Mutating a minibinder against a bacterial HD domain protein

The starting design was a 64-residue, three-helix minibinder set against a mostly helical surface of a bacterial HD domain-containing protein.

Target sequence, possibly one domain of the protein: MNKILLVQSKLLNKINQYKHTAERDYPIEWEKIHMVSCAKIGLLLAAKRNIEPEMAAIACSLHDYGRIVTGKQAYHAVNGYEPVKEFLAEIGLFTNDEIEKLAQAVKNHSNKHVVGTPLEEIVKDADVLDCYQYGDELERPEQRERLKKVIAELGYSELS

Starting binder: MKISKEEVIEINLEQIEEMEKLSKNDDGKGLDEYAKKFAEIVKKYSKNSSSFYDFILIIFVIFI

Structure prediction before any mutation:
Amino acid sequence: MNKILLVQSKLLNKINQYKHTAERDYPIEWEKIHMVSCAKIGLLLAAKRNIEPEMAAIACSLHDYGRIVTGKQAYHAVNGYEPVKEFLAEIGLFTNDEIEKLAQAVKNHSNKHVVGTPLEEIVKDADVLDCYQYGDELERPEQRERLKKVIAELGYSELS
Amino acid sequence: MKISKEEVIEINLEQIEEMEKLSKNDDGKGLDEYAKKFAEIVKKYSKNSSSFYDFILIIFVIFI
Repeated sequence: MNKILLVQSKLLNKINQYKHTAERDYPIEWEKIHMVSCAKIGLLLAAKRNIEPEMAAIACSLHDYGRIVTGKQAYHAVNGYEPVKEFLAEIGLFTNDEIEKLAQAVKNHSNKHVVGTPLEEIVKDADVLDCYQYGDELERPEQRERLKKVIAELGYSELS
Repeated sequence: MKISKEEVIEINLEQIEEMEKLSKNDDGKGLDEYAKKFAEIVKKYSKNSSSFYDFILIIFVIFI
């Protein structure tokens, strides 16, 4: 558990380096709240699926790292792969195998129509539910299909 | 049991505020104690709760 909060704390410090709001596609306030909120959903999904919750929460915390460091939504999942590896390596608490698994989950999280590894599925599922929770209508059909399945799994009866 | 969108936002904002405070004191004690509370919630939730709202309420109680 110490790794989750250490990663989130270092990510918050990173986000606070960016004070330029006019050129960012999403506000820095969104980047902060989405990081912590998505990680909570990731912990819940990991518990229900018997997956290691620490890796799940860290992957969810970092999934938008490419947008955090560039300010750009375009290609943000792919653009996160190399920078998130550098970020995790600098922290010094992860094996190369763990860094690669986390970076792949970041890289692939926008592909909501593709079934990935169990870790990648947690990130994709947590992302659509968190965005929906904050009012996103989820414009793509694969996002809505994924949301439906996650809601059913969690017993989230807000949708009828 | 249902919580509002505003309550979810407030819970997450309070966590961010606490974490930003703790990250400035990175000698380990405050962050380590916070991490222990978080680990207790995850462990309890994996054994005793199956709903998103229960998990969020437990976290809300801890951060309020």

Nothing was measured in a lab: every structure and outcome here was computed.

Binder helix 1 laid I9, L13 and I16 around target I33, while its N12 and Q15 hydrogen-bonded to target K40 and its E20 formed a salt bridge with target K32. Helix 2 rested on target L5 and L43, and helix 3 placed F52 against target L44 and Y156. Each candidate was made by mutating the best binder so far, the baseline, and was compared with it.

1. With I59V, the target was predicted to find the binder an essentially unchanged partner. Binder I59, in helix 3, had leaned on target K40, whereas the shorter valine held no lasting contact. The pose shifted and binder M19 reached target S9, perhaps offsetting the loss. The starting design remained the baseline.

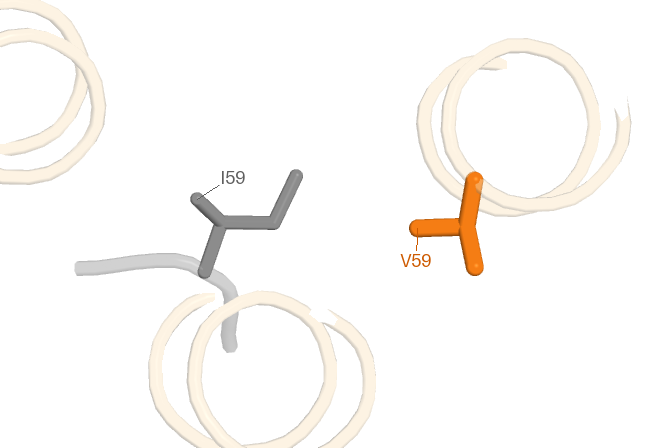
I59V, with the old binder overlaid on the new pose, the old side chain gray and the new orange; target residues, blue elsewhere, are too distant to draw. These views use one predicted model apiece and draw its polar contacts as dashes; the text goes by what most predictions agree on, which may be fewer bonds.

2. Q15N likely disfavored complex formation and was dropped. Binder Q15, in helix 1, had touched target V36 and hydrogen-bonded to target K40. The mutant could not be placed reliably, but asparagine carries the same amide on a shorter arm, so lost reach is a plausible cause.

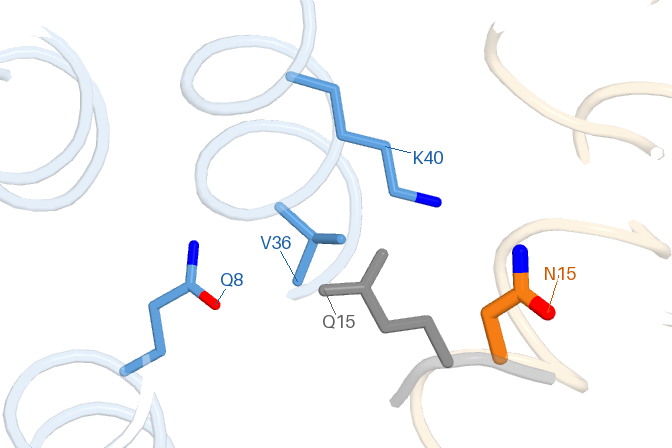
Q15N beside target Q8, V36 and K40.

3. The thing to know about D32F is that it weakened the predicted interaction. Binder D32, in helix 2, had no regular target contact, and the mutant's pose was uncertain, so contacts don't explain the result. The aspartate stayed.

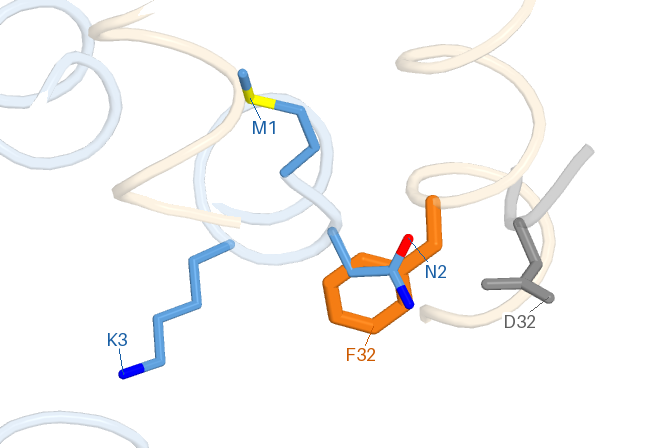
D32F overlaid on the earlier pose, near target M1, N2 and K3.

4. Engineering in K24E, D32I and F63Y gave the target a tighter predicted partner. In helix 3, binder F63 had lacked a steady contact, but Y63 lay against target L43 and P53 and made a backbone hydrogen bond to target N2. Binder E24, in a loop, only grazed target N13, and binder I32 stayed clear. As the pose shifted, binder I56 gained target L44 and binder I59 left target K40. The tyrosine looks the likeliest contributor, though it was never tested alone. All three mutations entered the baseline.

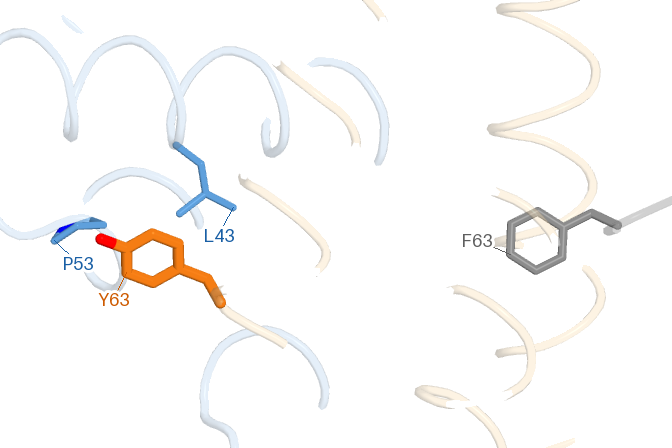
F63Y with target L43 and P53, the old binder overlaid on the new pose.

5. L13I, E20N and F52L together likely disfavored complex formation strongly, and were discarded. Binder L13 had touched target I33, binder E20 had bonded to target N16 and K32, and binder F52 had nestled among target L44, L154 and Y156. No trustworthy pose emerged; the altered branching, lost charge or missing ring could each have mattered.

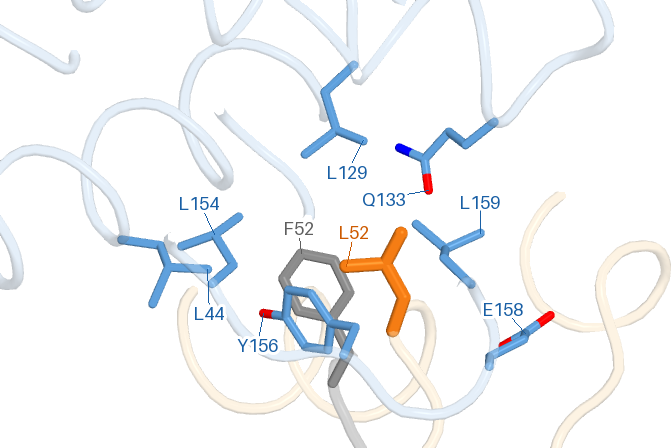
F52L among target L44, L129, Q133, L154 and Y156.

6. I16R, E20K and F38L greatly weakened the modelled interaction and were set aside. Binder I16 had sat against target K32, I33 and V36, binder E20 had paired with that same lysine, and binder F38 had touched target K40. Two new positive charges near target K32 could be repulsive, although the uncertain pose and combined mutations leave this an inference.

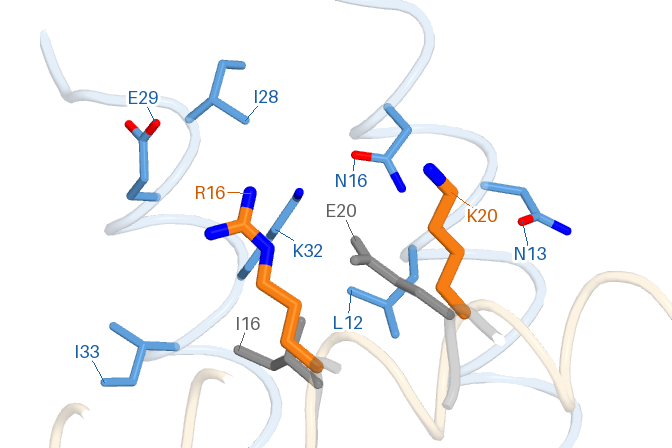
I16R and E20K overlaid on the earlier pose, near target L12, N16, K32 and I33.

7. With K2R, the target was expected to find much the same partner. This binder loop residue went from brushing target E158 to brushing target Y156, and binder V8 picked up target Y134. Keeping the charge at so peripheral a position apparently changed little, and the baseline stood.

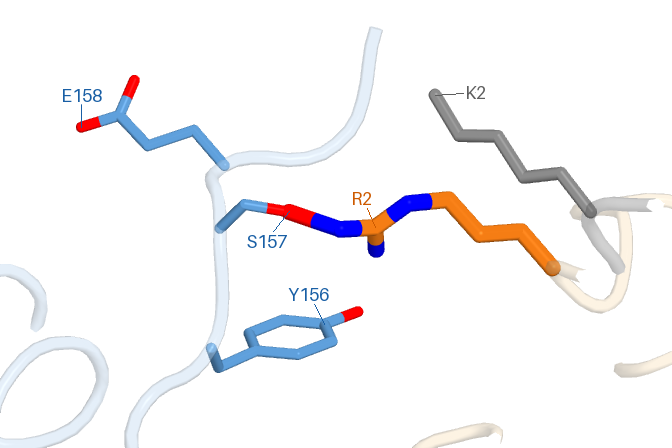
K2R near target Y156, S157 and E158.

8. I56F likely made complex formation less favorable and was not kept. Binder I56, in helix 3, had fitted against target K40 and L44, while the mutant had no dependable placement. Phenylalanine is also hydrophobic, which suggests that size or shape was the obstacle.

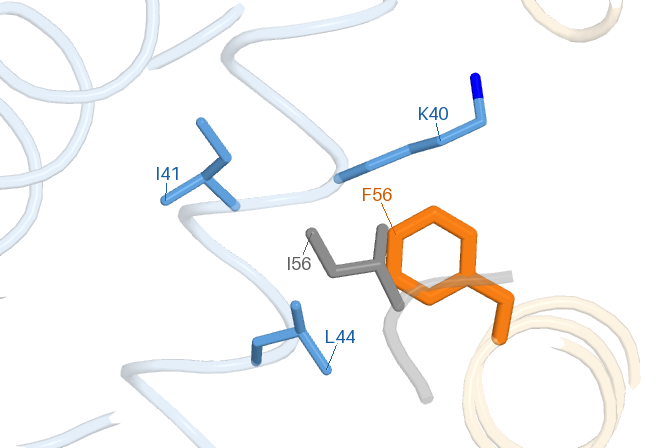
I56F beside target K40, I41 and L44.

9. The main point about N12L is that it sharply weakened the predicted interaction. Binder N12, in helix 1, had tucked against target I33, V36 and S37 while hydrogen-bonding to target K40 and Y134. Leucine is similar in size but its side chain cannot make those bonds, which may be why no convincing pose appeared. The asparagine stayed.

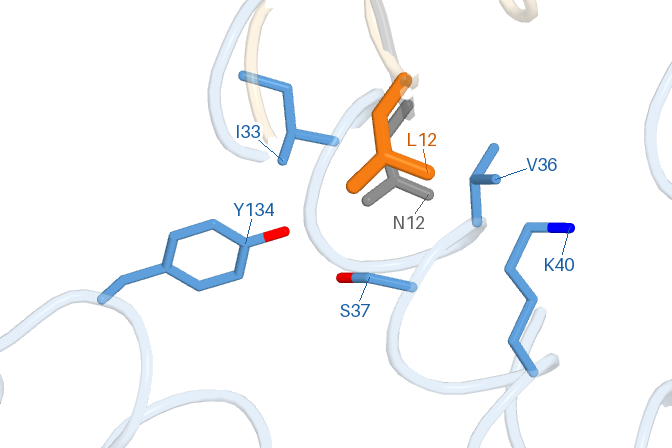
N12L among target I33, V36, S37, K40 and Y134.

10. Introducing K5Y, I9L and F60L made the binder a far looser predicted partner. In helix 1, binder K5 had skimmed target Q133 and binder I9 had met target Y134; in helix 3, binder F60 had covered target K40 and L43. The new pose was unreliable and no single mutation could be blamed. None was retained.

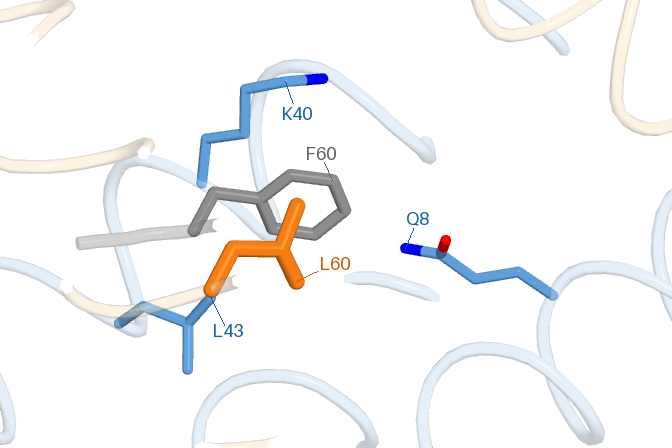
F60L near target Q8, K40 and L43.

11. I56E with F60L likely disfavored complex formation heavily, so the baseline held. Binder I56 and F60 had together covered target K40, L43 and L44. Glutamate might seem a match for that lysine, but putting a charge beside target L44 could be costly. The mutant lacked a clear pose, and the leucine's share remained unknown.

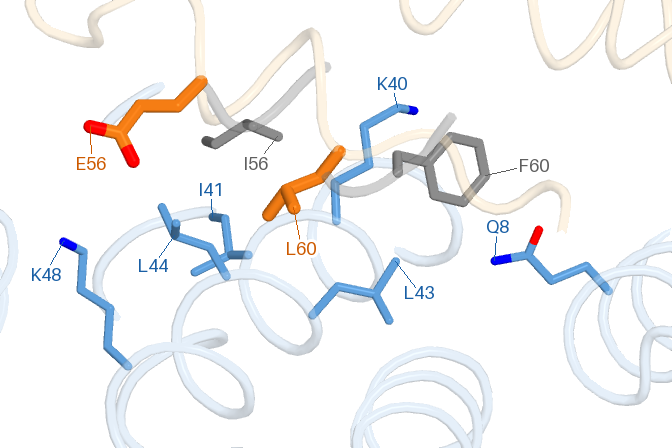
F60L and I56E near target K40, I41, L43 and L44.

12. I9V, F38M and I56Y weakened the computed interaction and were dropped. Binder V9 still touched target Y134, but binder M38 lost the contact with target K40. Binder Y56 hydrogen-bonded to target S37 and lay against target K40 and I41, giving up target L44, while binder L57 also left target K40. The new hydrogen bonds apparently did not repay the lost packing.

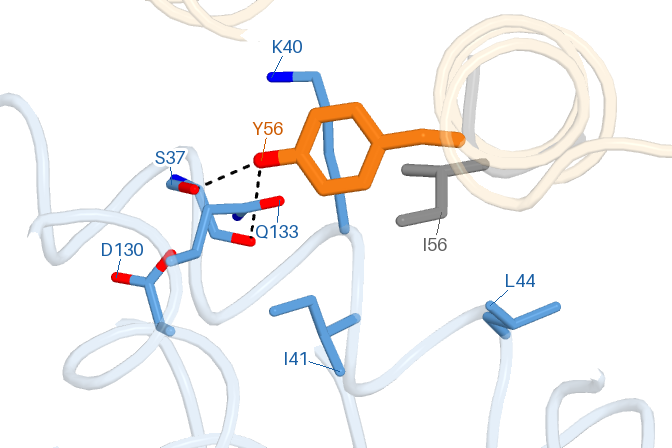
I56Y with target S37, K40, I41 and L44.

13. With I16K and L31V, the target was predicted to find a much looser partner. Binder I16 had pressed on target K32, I33 and V36, and binder L31, in helix 2, on target L5. No reliable pose remained. A charge in that largely nonpolar patch is a reasonable suspect, though the shorter valine may have contributed. Neither was kept.

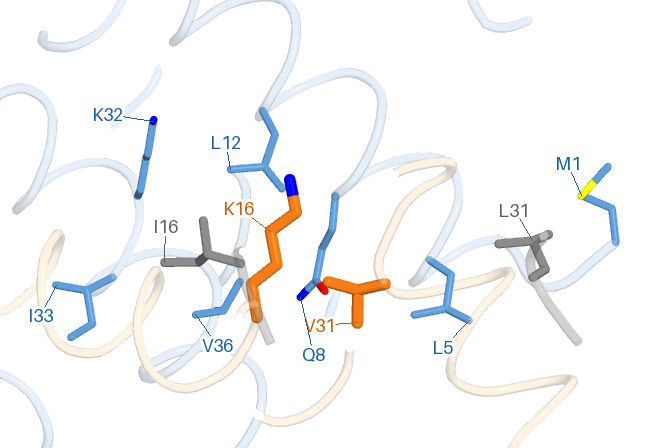
I16K and L31V overlaid on the earlier pose, near target L5, K32, I33 and V36.

14. I16E likely disfavored complex formation by a wide margin and was rejected. Replacing binder I16 alone, where it met target K32, I33 and V36, was enough to leave the pose in doubt. Even a charge complementary to the lysine fared badly, suggesting that this spot needs hydrophobic packing.

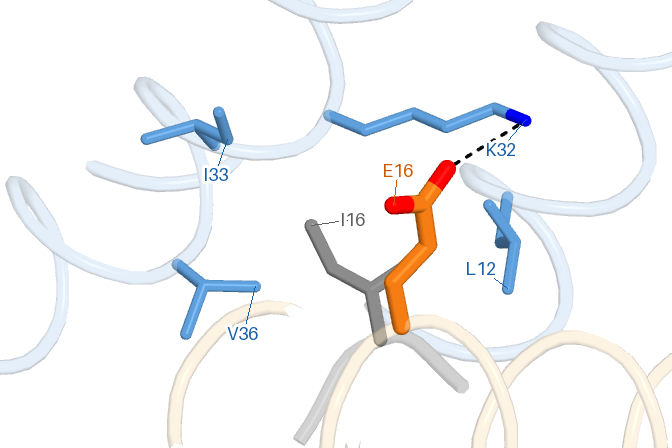
I16E beside target L12, K32, I33 and V36.

15. The thing to know about M19L is that it strengthened the predicted interaction. In helix 1, binder L19 kept methionine's contacts with target Q8, S9 and L12 but let go of target L5. Binder I16 and E20 both gained target L12, although binder Q15 lost a hydrogen bond to target Q8. The less flexible leucine may have helped the helix settle around target L12. It joined the baseline.

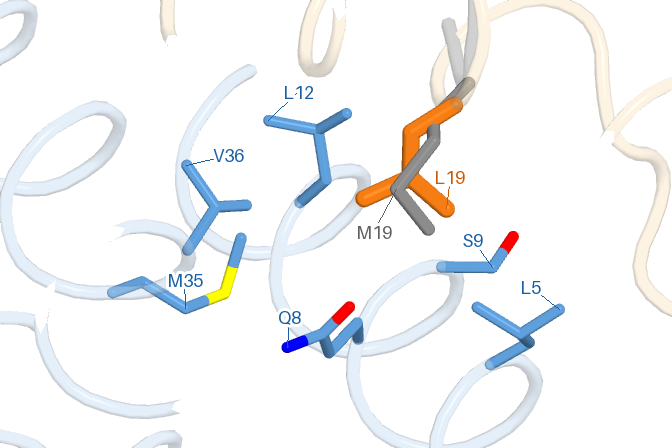
M19L among target L5, Q8, S9 and L12.

16. Engineering in E20D gave the target a tighter modelled partner. Binder D20 still touched target L12 and hydrogen-bonded to target N16, though the salt bridge to target K32 was absent from this model. Further along helix 1, binder K5 hydrogen-bonded to the backbone of target Q133. The shorter acid may have let the helix seat better, and it was carried forward.

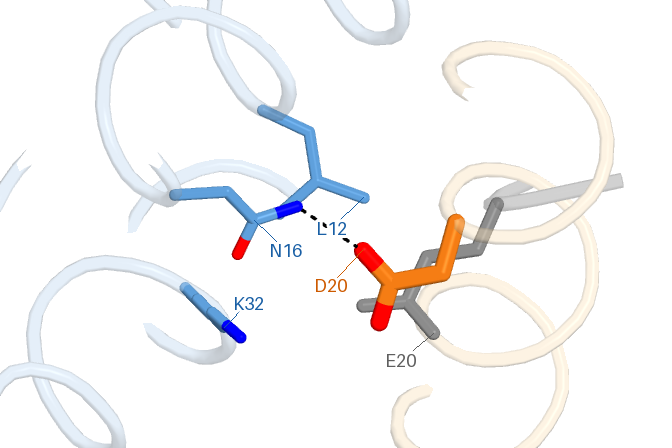
E20D with target L12, N16 and K32.

17. K44E with F60S likely favored complex formation, and both entered the baseline. Binder position 44, in helix 2, had no persistent target contact before or after. Binder F60 had touched target L5, K40 and L43; serine kept only the lysine, while binder I64 gained a backbone hydrogen bond to target N2. Less bulk may have let the binder's tail settle, but the charge reversal could also have helped.

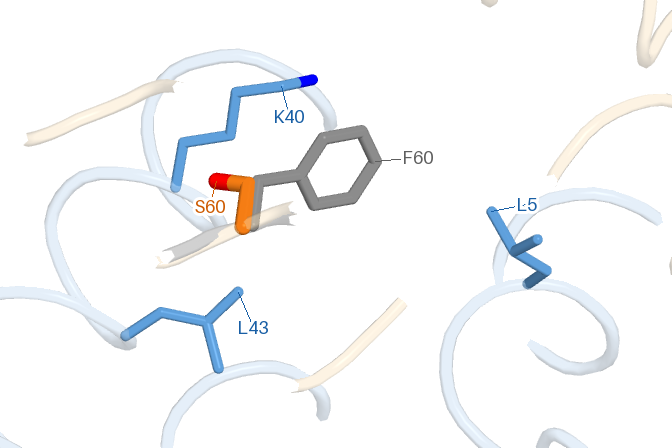
F60S near target L5, K40 and L43.

18. D20E greatly weakened the predicted interaction. In the current baseline, binder D20 both hydrogen-bonded to target N16 and formed a salt bridge with target K32. Glutamate kept both and added target L12, yet binder N12 lost target S37, and binder Q15 lost target Q8 and V36. The extra length seems to have disturbed helix 1 elsewhere, so aspartate stayed.

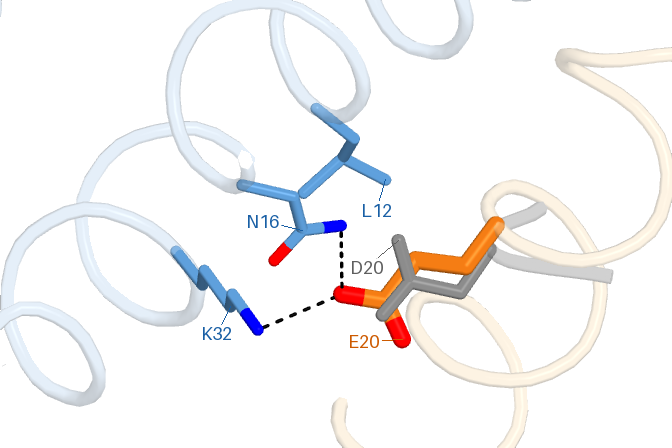
D20E with target L12, N16 and K32.

19. With K36E, Y53K and I59V, the target was expected to find a far looser partner. Binder K36 had made no lasting contact, but binder Y53 had hydrogen-bonded to target Q133 and touched target E158. Binder I59, where valine was once tolerated, had by now come to rest on target L43, L44 and A47, so shortening it may have mattered more. With no firm pose, the cause stayed open, and all three were dropped.

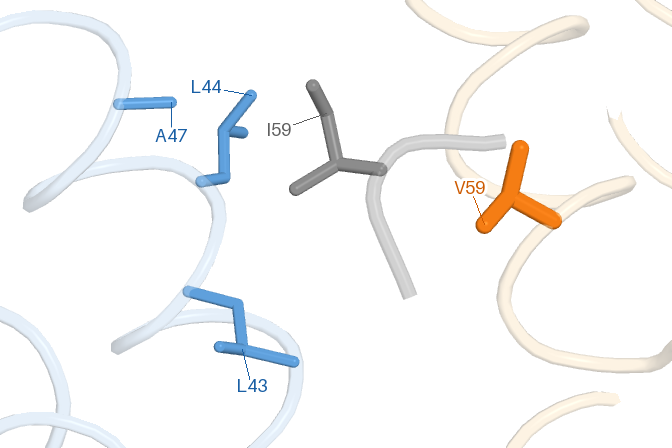
I59V overlaid on the earlier pose, near target L43, L44 and A47.

The best design overall was candidate 17, carrying M19L, E20D, K24E, D32I, K44E, F60S and F63Y. Its interface was modelled with confidence, and it was predicted to bind far better than the start.

Final binder: MKISKEEVIEINLEQIEELDKLSENDDGKGLIEYAKKFAEIVKEYSKNSSSFYDFILIISVIYI

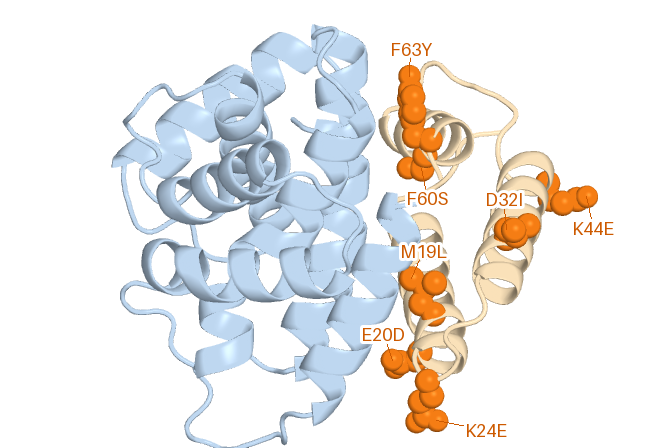
The final complex, with the target pale blue, the binder pale orange and side chains that differ from the start shown as orange spheres.

Along binder helix 1, the predictions favor a hydrophobic isoleucine at 16 against target L12, K32, I33 and V36, with asparagine at 12 and glutamine at 15 hydrogen-bonding to target K40. They prefer leucine to methionine at binder position 19, beside target L12, and aspartate to glutamate at binder position 20, facing target N16 and K32.

Along binder helix 3, they favor isoleucine at 56 against target K40 and L44. The best design also had aromatic residues at binder positions 52, 53 and 63, isoleucine at 59 and a small serine at 60, although support for these came only from combined mutations.

The predictions argue against a charge at binder position 16, a nonpolar side chain at 12, a shorter amide at 15, a longer acid at 20 and an aromatic ring at 56. On this surface, a side chain that fitted without disturbing its neighbors appeared to count for more than an added contact.